# Fitting a nanobody to a bacterial acyl-CoA thioesterase

The target is a bacterial acyl-CoA thioesterase: MEGKKPGESSVESRYLLMPHQANPYGTAFGGVIMAWIDMIASMAAQRHSGKEVVTASIDSLIFKEPIYVGDHVVLKASVNYAGRTSMEVGVRVIREDPYKHEQVTATTSHLTFVALDENKRPTAVAAVLPETADEKRRYENAKLRVQARKEMLRKIK

The starting binder is a nanobody: QVQLVESGGGSVQAGGSLRLSCVASGDTSKLDYAGWFRQAPGKEREGVAALRIKYGAAYYADSVKGRFTVSLDNAKNTVYLQMNSLKPEDTALYYCAARVPPSSDNRYGPGTAYWGQGTQVTVSA

Modelled complex:
Amino acid sequence: MEGKKPGESSVESRYLLMPHQANPYGTAFGGVIMAWIDMIASMAAQRHSGKEVVTASIDSLIFKEPIYVGDHVVLKASVNYAGRTSMEVGVRVIREDPYKHEQVTATTSHLTFVALDENKRPTAVAAVLPETADEKRRYENAKLRVQARKEMLRKIK
Amino acid sequence: QVQLVESGGGSVQAGGSLRLSCVASGDTSKLDYAGWFRQAPGKEREGVAALRIKYGAAYYADSVKGRFTVSLDNAKNTVYLQMNSLKPEDTALYYCAARVPPSSDNRYGPGTAYWGQGTQVTVSA
Repeated sequence: MEGKKPGESSVESRYLLMPHQANPYGTAFGGVIMAWIDMIASMAAQRHSGKEVVTASIDSLIFKEPIYVGDHVVLKASVNYAGRTSMEVGVRVIREDPYKHEQVTATTSHLTFVALDENKRPTAVAAVLPETADEKRRYENAKLRVQARKEMLRKIK
Repeated sequence: QVQLVESGGGSVQAGGSLRLSCVASGDTSKLDYAGWFRQAPGKEREGVAALRIKYGAAYYADSVKGRFTVSLDNAKNTVYLQMNSLKPEDTALYYCAARVPPSSDNRYGPGTAYWGQGTQVTVSA
């Protein structure tokens, strides 16, 4: 199976935060943002694997910036690293004020997906072949996260 | 400090109209958003309409789009919610809300939200 570049899985989505998607304090419900993150990440994993995928895990999420009604919420995702059947997807969430043309990263997230065959069993995926310095950094950081997750699961048992 | 007072609630039959008012007083110059939330019996409070004050941009929940209009009268410091083609499912306690954004010194914070005490809207079939 030939490897794939991170750019081949890249996906971008843009949303307008609507009044019904905000908590009583006027900021985005975290659950709305998490649902958007899971959806765009699954699309990146599907593009990389060409297969049905399932979410295996979502790393903890820390919002550095609030997101307000009327903001544009831009999500960018790509597969950083692939194991045999699994993929780590990175998602960056950007808050944009369309009137001031100001952008700030609101959060980043990392998710693990597993590719499935027709019988719903884990199946092999292409390796990720990073090219740019940023892609190589994301790849190496993802390997560290994968190892850390495996060690945590062993210890929690 | 900002104070918000709603008025204009009442009872109306389905298909009717009501106009809610929200008068803001106090230090209103830094408000950047105003809007309306509602809470029906047994449900959580939900946003229905919002206005970005400096740009005049209005946003609506899908359930009310095309029927409700939010607007601002700067001279009166008043935000309005015009509710047309009312349905029984619009029955709720309606709250006005407004926000001061975070200062440059604390730009990562949520800012400050102010709320009115609510005005009841009842729509009978």

The site is mostly loops. It includes the target's P24 and Y25, a stretch from F63 to G70 that offers P66, Y68 and V69 for packing, and an acidic pair, D71 and D97, near Y99. The nanobody sets R52 against that pair, rests Y59 on target L16, P19, V69 and G70, and reaches target K64, E65 and Y68 with its CDR3 loop.

Numbering is sequential along each chain, with no antibody scheme. All structures and binding effects here are inferred by computation, not observed in experiments. Each variant mutates the parent sequence, meaning the best nanobody so far, and is compared with it.

## CDR2 and the surrounding loops

What happens with Y to H at position 55, Y to F at position 59 and G to Y at position 109?

Result: The combination is predicted to be neutral, and the parent sequence stays. H55 keeps its contact with target Y99 but loses target K100. F59 covers the same patch as the tyrosine, though without a hydroxyl it cannot hydrogen bond to target Y99. Y109 finds no lasting partner, and binder R107 loses its salt bridge to target E65. Neither polar link appears essential.

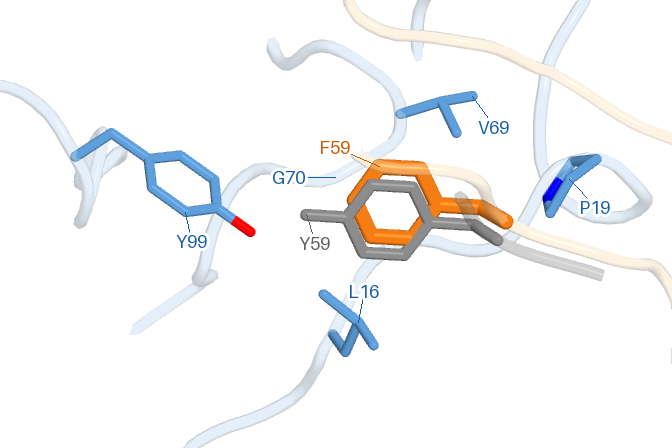
Y to F at position 59, with the old side chain gray, the new one orange, and target L16, P19, V69, G70 and Y99 blue. Dashes in these pictures mark polar contacts in a single prediction; the description keeps to bonds found in a majority of the models.

How does the binder fare with R to N at position 52 and Y to G at position 108?

Result: These mutations are expected to hurt badly. In the parent sequence, R52 forms salt bridges with target D71 and D97, and Y108 leans on target K64. The variant cannot be placed reliably, so its contacts are unknown. Losing a long, positive side chain beside the acidic pair is a plausible cause, though the glycine may contribute.

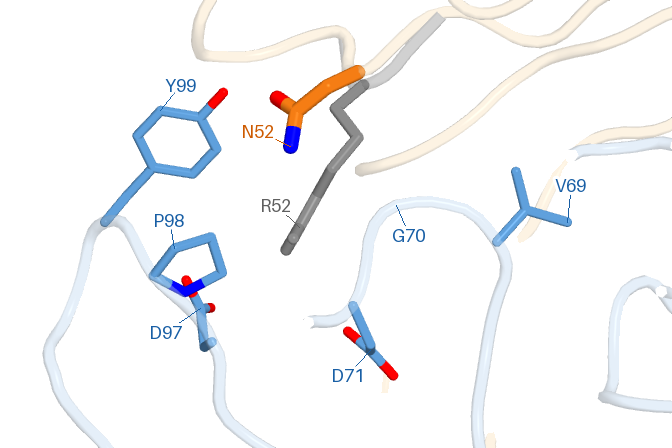
R to N at position 52, beside target D71, D97 and Y99.

What about Y to D at position 33, Y to G at position 59 and Y to H at position 108?

Result: By the model, this variant is far less likely to bind. The original tyrosines touch target V69, the patch around target P19, and target K64, respectively. No convincing complex emerges, perhaps because aspartate and glycine leave nonpolar target surface uncovered.

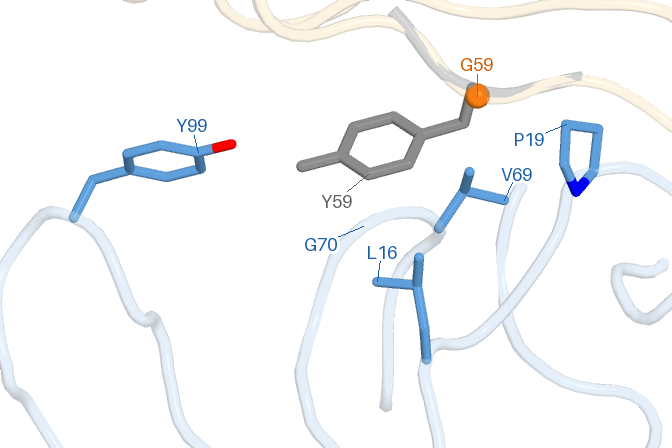
Y to G at position 59, overlaid on the parent pose near target L16, P19 and V69.

Does A to L at position 50, with R to S at position 52, change the picture?

Result: The pair is predicted to be strongly deleterious. A50 only grazes target P19 and V69, and leucine may not fit there, while serine cannot reproduce R52's salt bridges. With no dependable binding arrangement to inspect, either explanation remains possible.

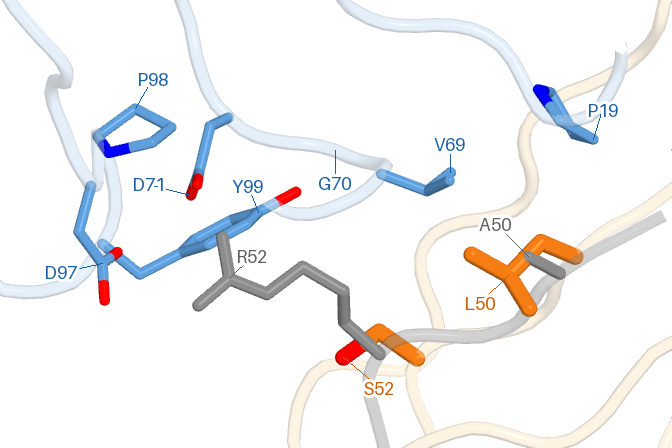
R to S at position 52 and A to L at position 50, near target P19, V69, D71 and D97.

What follows from Y to D at position 55 and R to L at position 99?

Result: Binding becomes much less likely, by the model, and the nanobody's placement is uncertain. Y55 normally lies against target Y99 and K100, and binder R99 against target Y68. Aspartate may be repelled by the nearby acidic pair, and leucine lacks arginine's reach and polar tip.

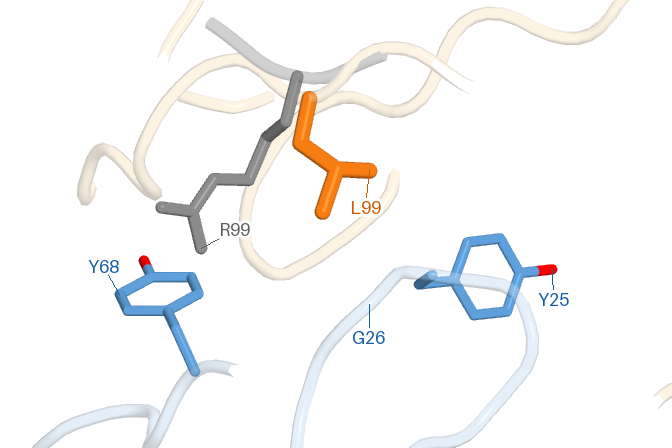
R to L at position 99, overlaid on the parent pose with target Y25, G26 and Y68.

And Y to W at position 55, Y to W at position 59 and R to L at position 99?

Result: This set is expected to hurt greatly, and it yields no trustworthy pose. Tryptophan keeps both CDR2 positions aromatic but may be too bulky where Y59 meets target P19 and V69. Binder R99 is again replaced, so the cause cannot be narrowed to one mutation.

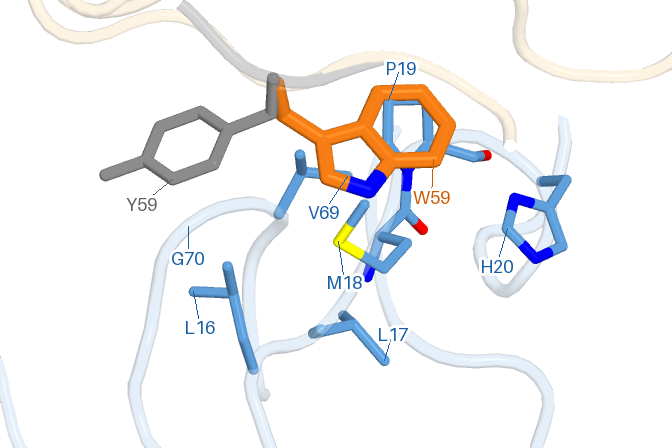
Y to W at position 59, overlaid on the parent pose among target L16, P19, H20 and V69.

What do Y to R at position 55 and A to R at position 57 do?

Result: They are predicted to be strongly beneficial, and this variant becomes the parent sequence. Where Y55 simply rested on target Y99 and K100, R55 forms salt bridges with target D71 and D97, hydrogen bonds to the backbone of target G70 and still touches Y99. R57 adds a hydrogen bond to target Y99 to the packing that alanine offered.

Elsewhere, binder R52 gives up its bridge to target D97, and binder Y33 gains contact with target Y25. Arginine seems to suit this corner because its charged tip can engage the acids while its long stem lies along a ring. The two mutations share the credit.

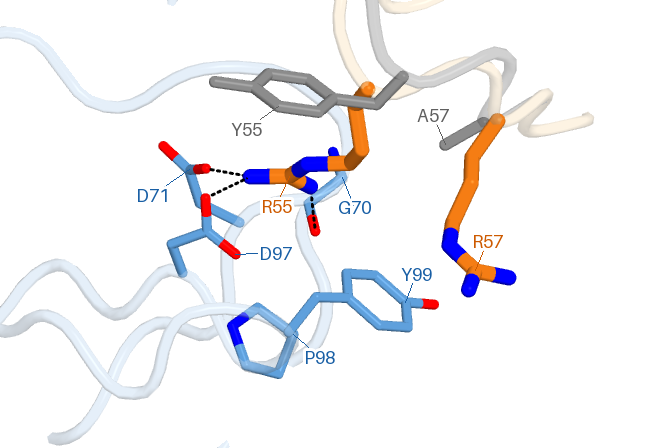
Y to R at position 55 and A to R at position 57, with the old binder overlaid on the new pose near target G70, D71, D97 and Y99.

From this parent sequence, what comes of R to L at position 52, R to Y at position 55 and G to E at position 111?

Result: The variant is far less likely to bind, by the model, which settles on no clear complex. It removes both arginines that pair with target D71 and that hydrogen bond to the target backbone at V69 and G70. That loss probably matters, although glutamate also adds bulk and charge where G111 skims target Y25.

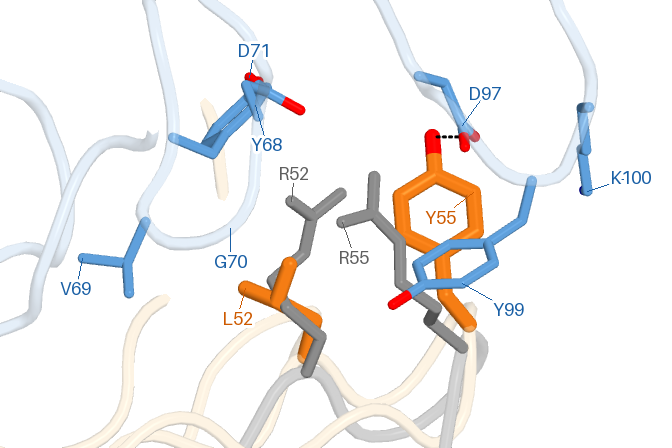
R to Y at position 55 and R to L at position 52, near target V69, G70, D71 and D97.

How about R to Y at position 55 with Y to L at position 59?

Result: A large deleterious effect is predicted, with no reliable pose. Tyrosine cannot keep R55's salt bridges, and branched leucine may cover target P19, V69 and G70 less well than a flat ring.

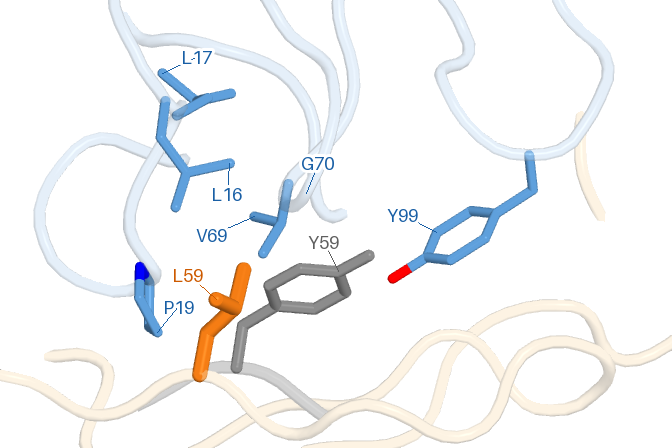
Y to L at position 59, facing target L16, P19, V69 and G70.

## Position 108 and the target's F63 to P66 stretch

What is the effect of R to A at position 57 and Y to N at position 108?

Result: The pair is expected to hurt. A57 loses the hydrogen bond to target Y99 and hardly reaches that residue, while N108 keeps target K64 but loses target F63. Binder R55, though unchanged, also loses its links to target G70 and D71. R57 may therefore help position its neighbour, but this variant does not isolate that effect.

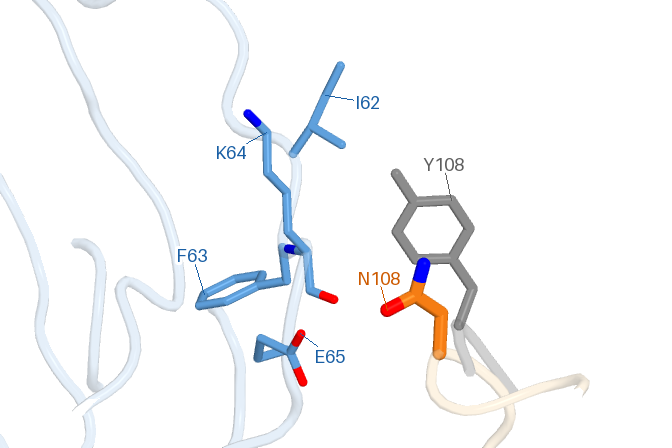
Y to N at position 108, alongside target F63, K64 and E65.

What if the mutations are Y to W at position 59 and Y to F at position 108?

Result: Together they are predicted to be highly deleterious. The parent's rings meet target P19, V69 and G70 at one position and target F63 and K64 at the other, but the variant has no well-defined placement. Phenylalanine removes only a hydroxyl, so the larger tryptophan is the likelier, though unproven, cause.

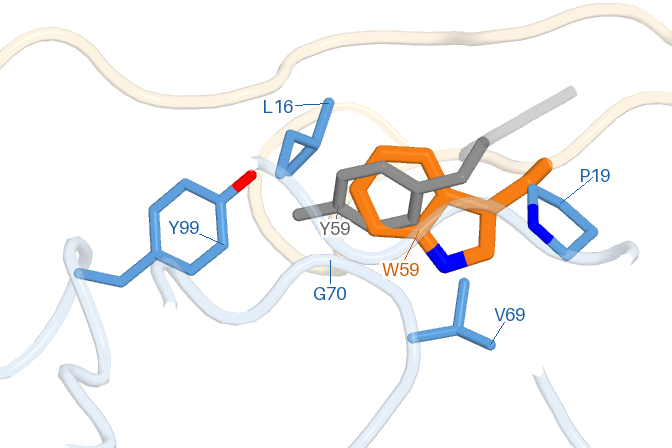
Y to W at position 59, next to target P19, V69 and G70.

Where do Y to P at position 108, P to S at position 110 and A to L at position 113 lead?

Result: This combination is expected to help, and it becomes the parent sequence. P108 sits against target P66 in place of F63 and K64. S110 only brushes target Y25, which the proline pressed against, while L113 extends alanine's contact with Y25 to target P24. In the framework, binder D62 gains target M18 and binder F37 loses target N23. Nonpolar packing on the target's prolines could explain the gain, but no single mutation can claim it.

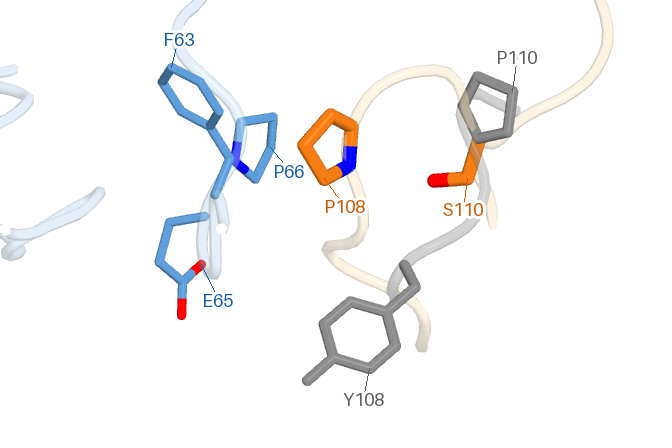
Y to P at position 108 and P to S at position 110, with the old binder overlaid on the new pose by target F63, E65 and P66.

## CDR1, CDR3 and the target loop around Y25

What happens with V to E at position 100, D to S at position 105 and T to V at position 112?

Result: The variant is about as likely to bind as its parent, by the model, and is not carried forward. None of these positions holds a steady target contact before or after. Binder Y59 loses touch with target L16, at no apparent cost.

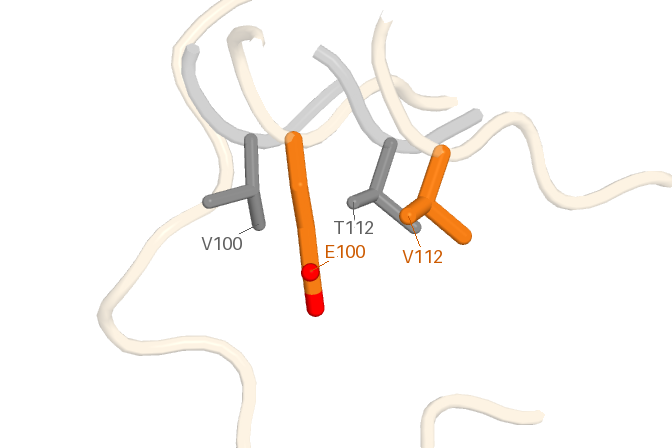
V to E at position 100 and T to V at position 112, with no target residue close enough to draw.

How do Y to E at position 33, N to A at position 106 and L to F at position 113 fare?

Result: They are expected to hurt severely, leaving no credible pose. Y33 lies against target Y25, G26 and V69, a surface that probably suits a ring better than a charge. Phenylalanine may also crowd target P24 and Y25 where leucine fits. N106 has only glancing contacts to lose.

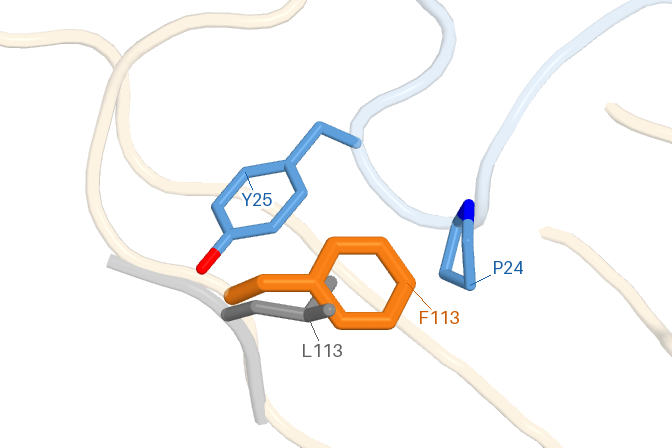
L to F at position 113, overlaid on the parent pose beside target P24 and Y25.

What about S to D at position 29 with V to E at position 100?

Result: The prediction is neutral, so the parent sequence stands. Neither position engages the target consistently in either form, which may be why the added negative charge is tolerated.

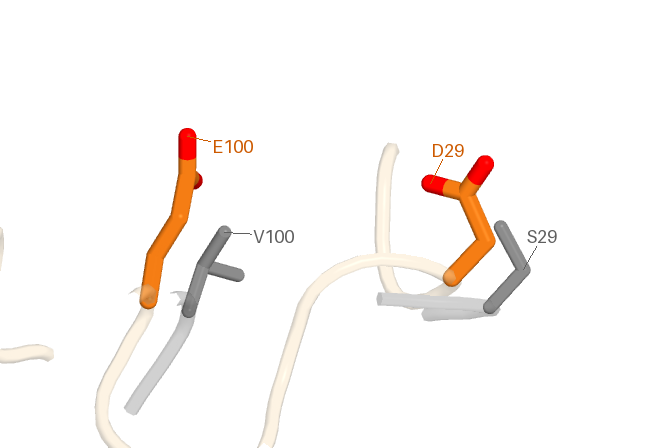
S to D at position 29 and V to E at position 100, with no target residue near enough to show.

What comes of Y to I at position 33, G to A at position 111 and L to Q at position 113?

Result: The model makes this variant much less likely to bind and cannot place it with confidence. Isoleucine is nonpolar but lacks Y33's broad ring, glutamine puts a polar group where leucine meets target P24 and Y25, and alanine adds a methyl near Y25. Any of these could contribute.

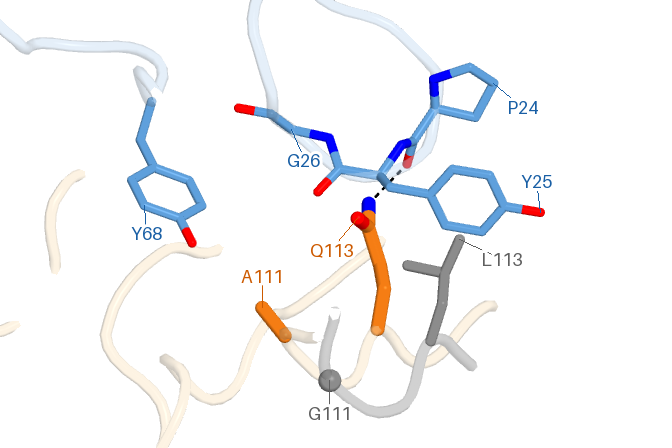
L to Q at position 113 and G to A at position 111, near target P24, Y25, G26 and Y68.

## The whole interface

The best design overall is: QVQLVESGGGSVQAGGSLRLSCVASGDTSKLDYAGWFRQAPGKEREGVAALRIKRGRAYYADSVKGRFTVSLDNAKNTVYLQMNSLKPEDTALYYCAARVPPSSDNRPGSGTLYWGQGTQVTVSA

It carries R55, R57, P108, S110 and L113. By the model, it is far more likely to bind than the starting nanobody, and its interface is predicted with moderate confidence.

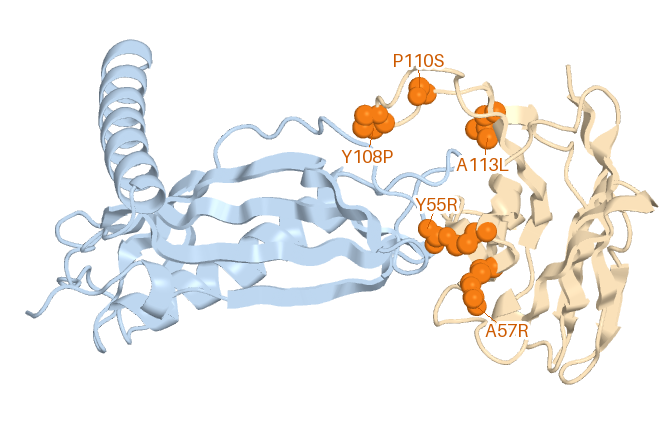
The final complex, with the target pale blue, the binder pale orange and side chains that differ from the start as orange spheres.

## What this target wants from a binder

The predictions favor arginines at binder positions 52, 55 and 57, which together engage the target's acidic D71 and D97, the nearby backbone and Y99. Beside them, they favor tyrosine at 33 and a single aromatic ring at 59, where phenylalanine appears tolerated. Around target P24 and Y25, the preferred design uses L113, framework F37 and W115, and R99, which hydrogen bonds to the Y25 backbone. Its P108 supplies compact packing against target P66.

The predictions disfavor variants that remove the CDR2 arginines, put an acid at 55, replace Y33 or R99, put glycine, leucine or tryptophan at 59, or put phenylalanine or glutamine at 113. These mutations all come in combinations, so each individual warning is an inference. Binder positions 29, 100, 105 and 112 make no steady target contact and appear to offer more freedom.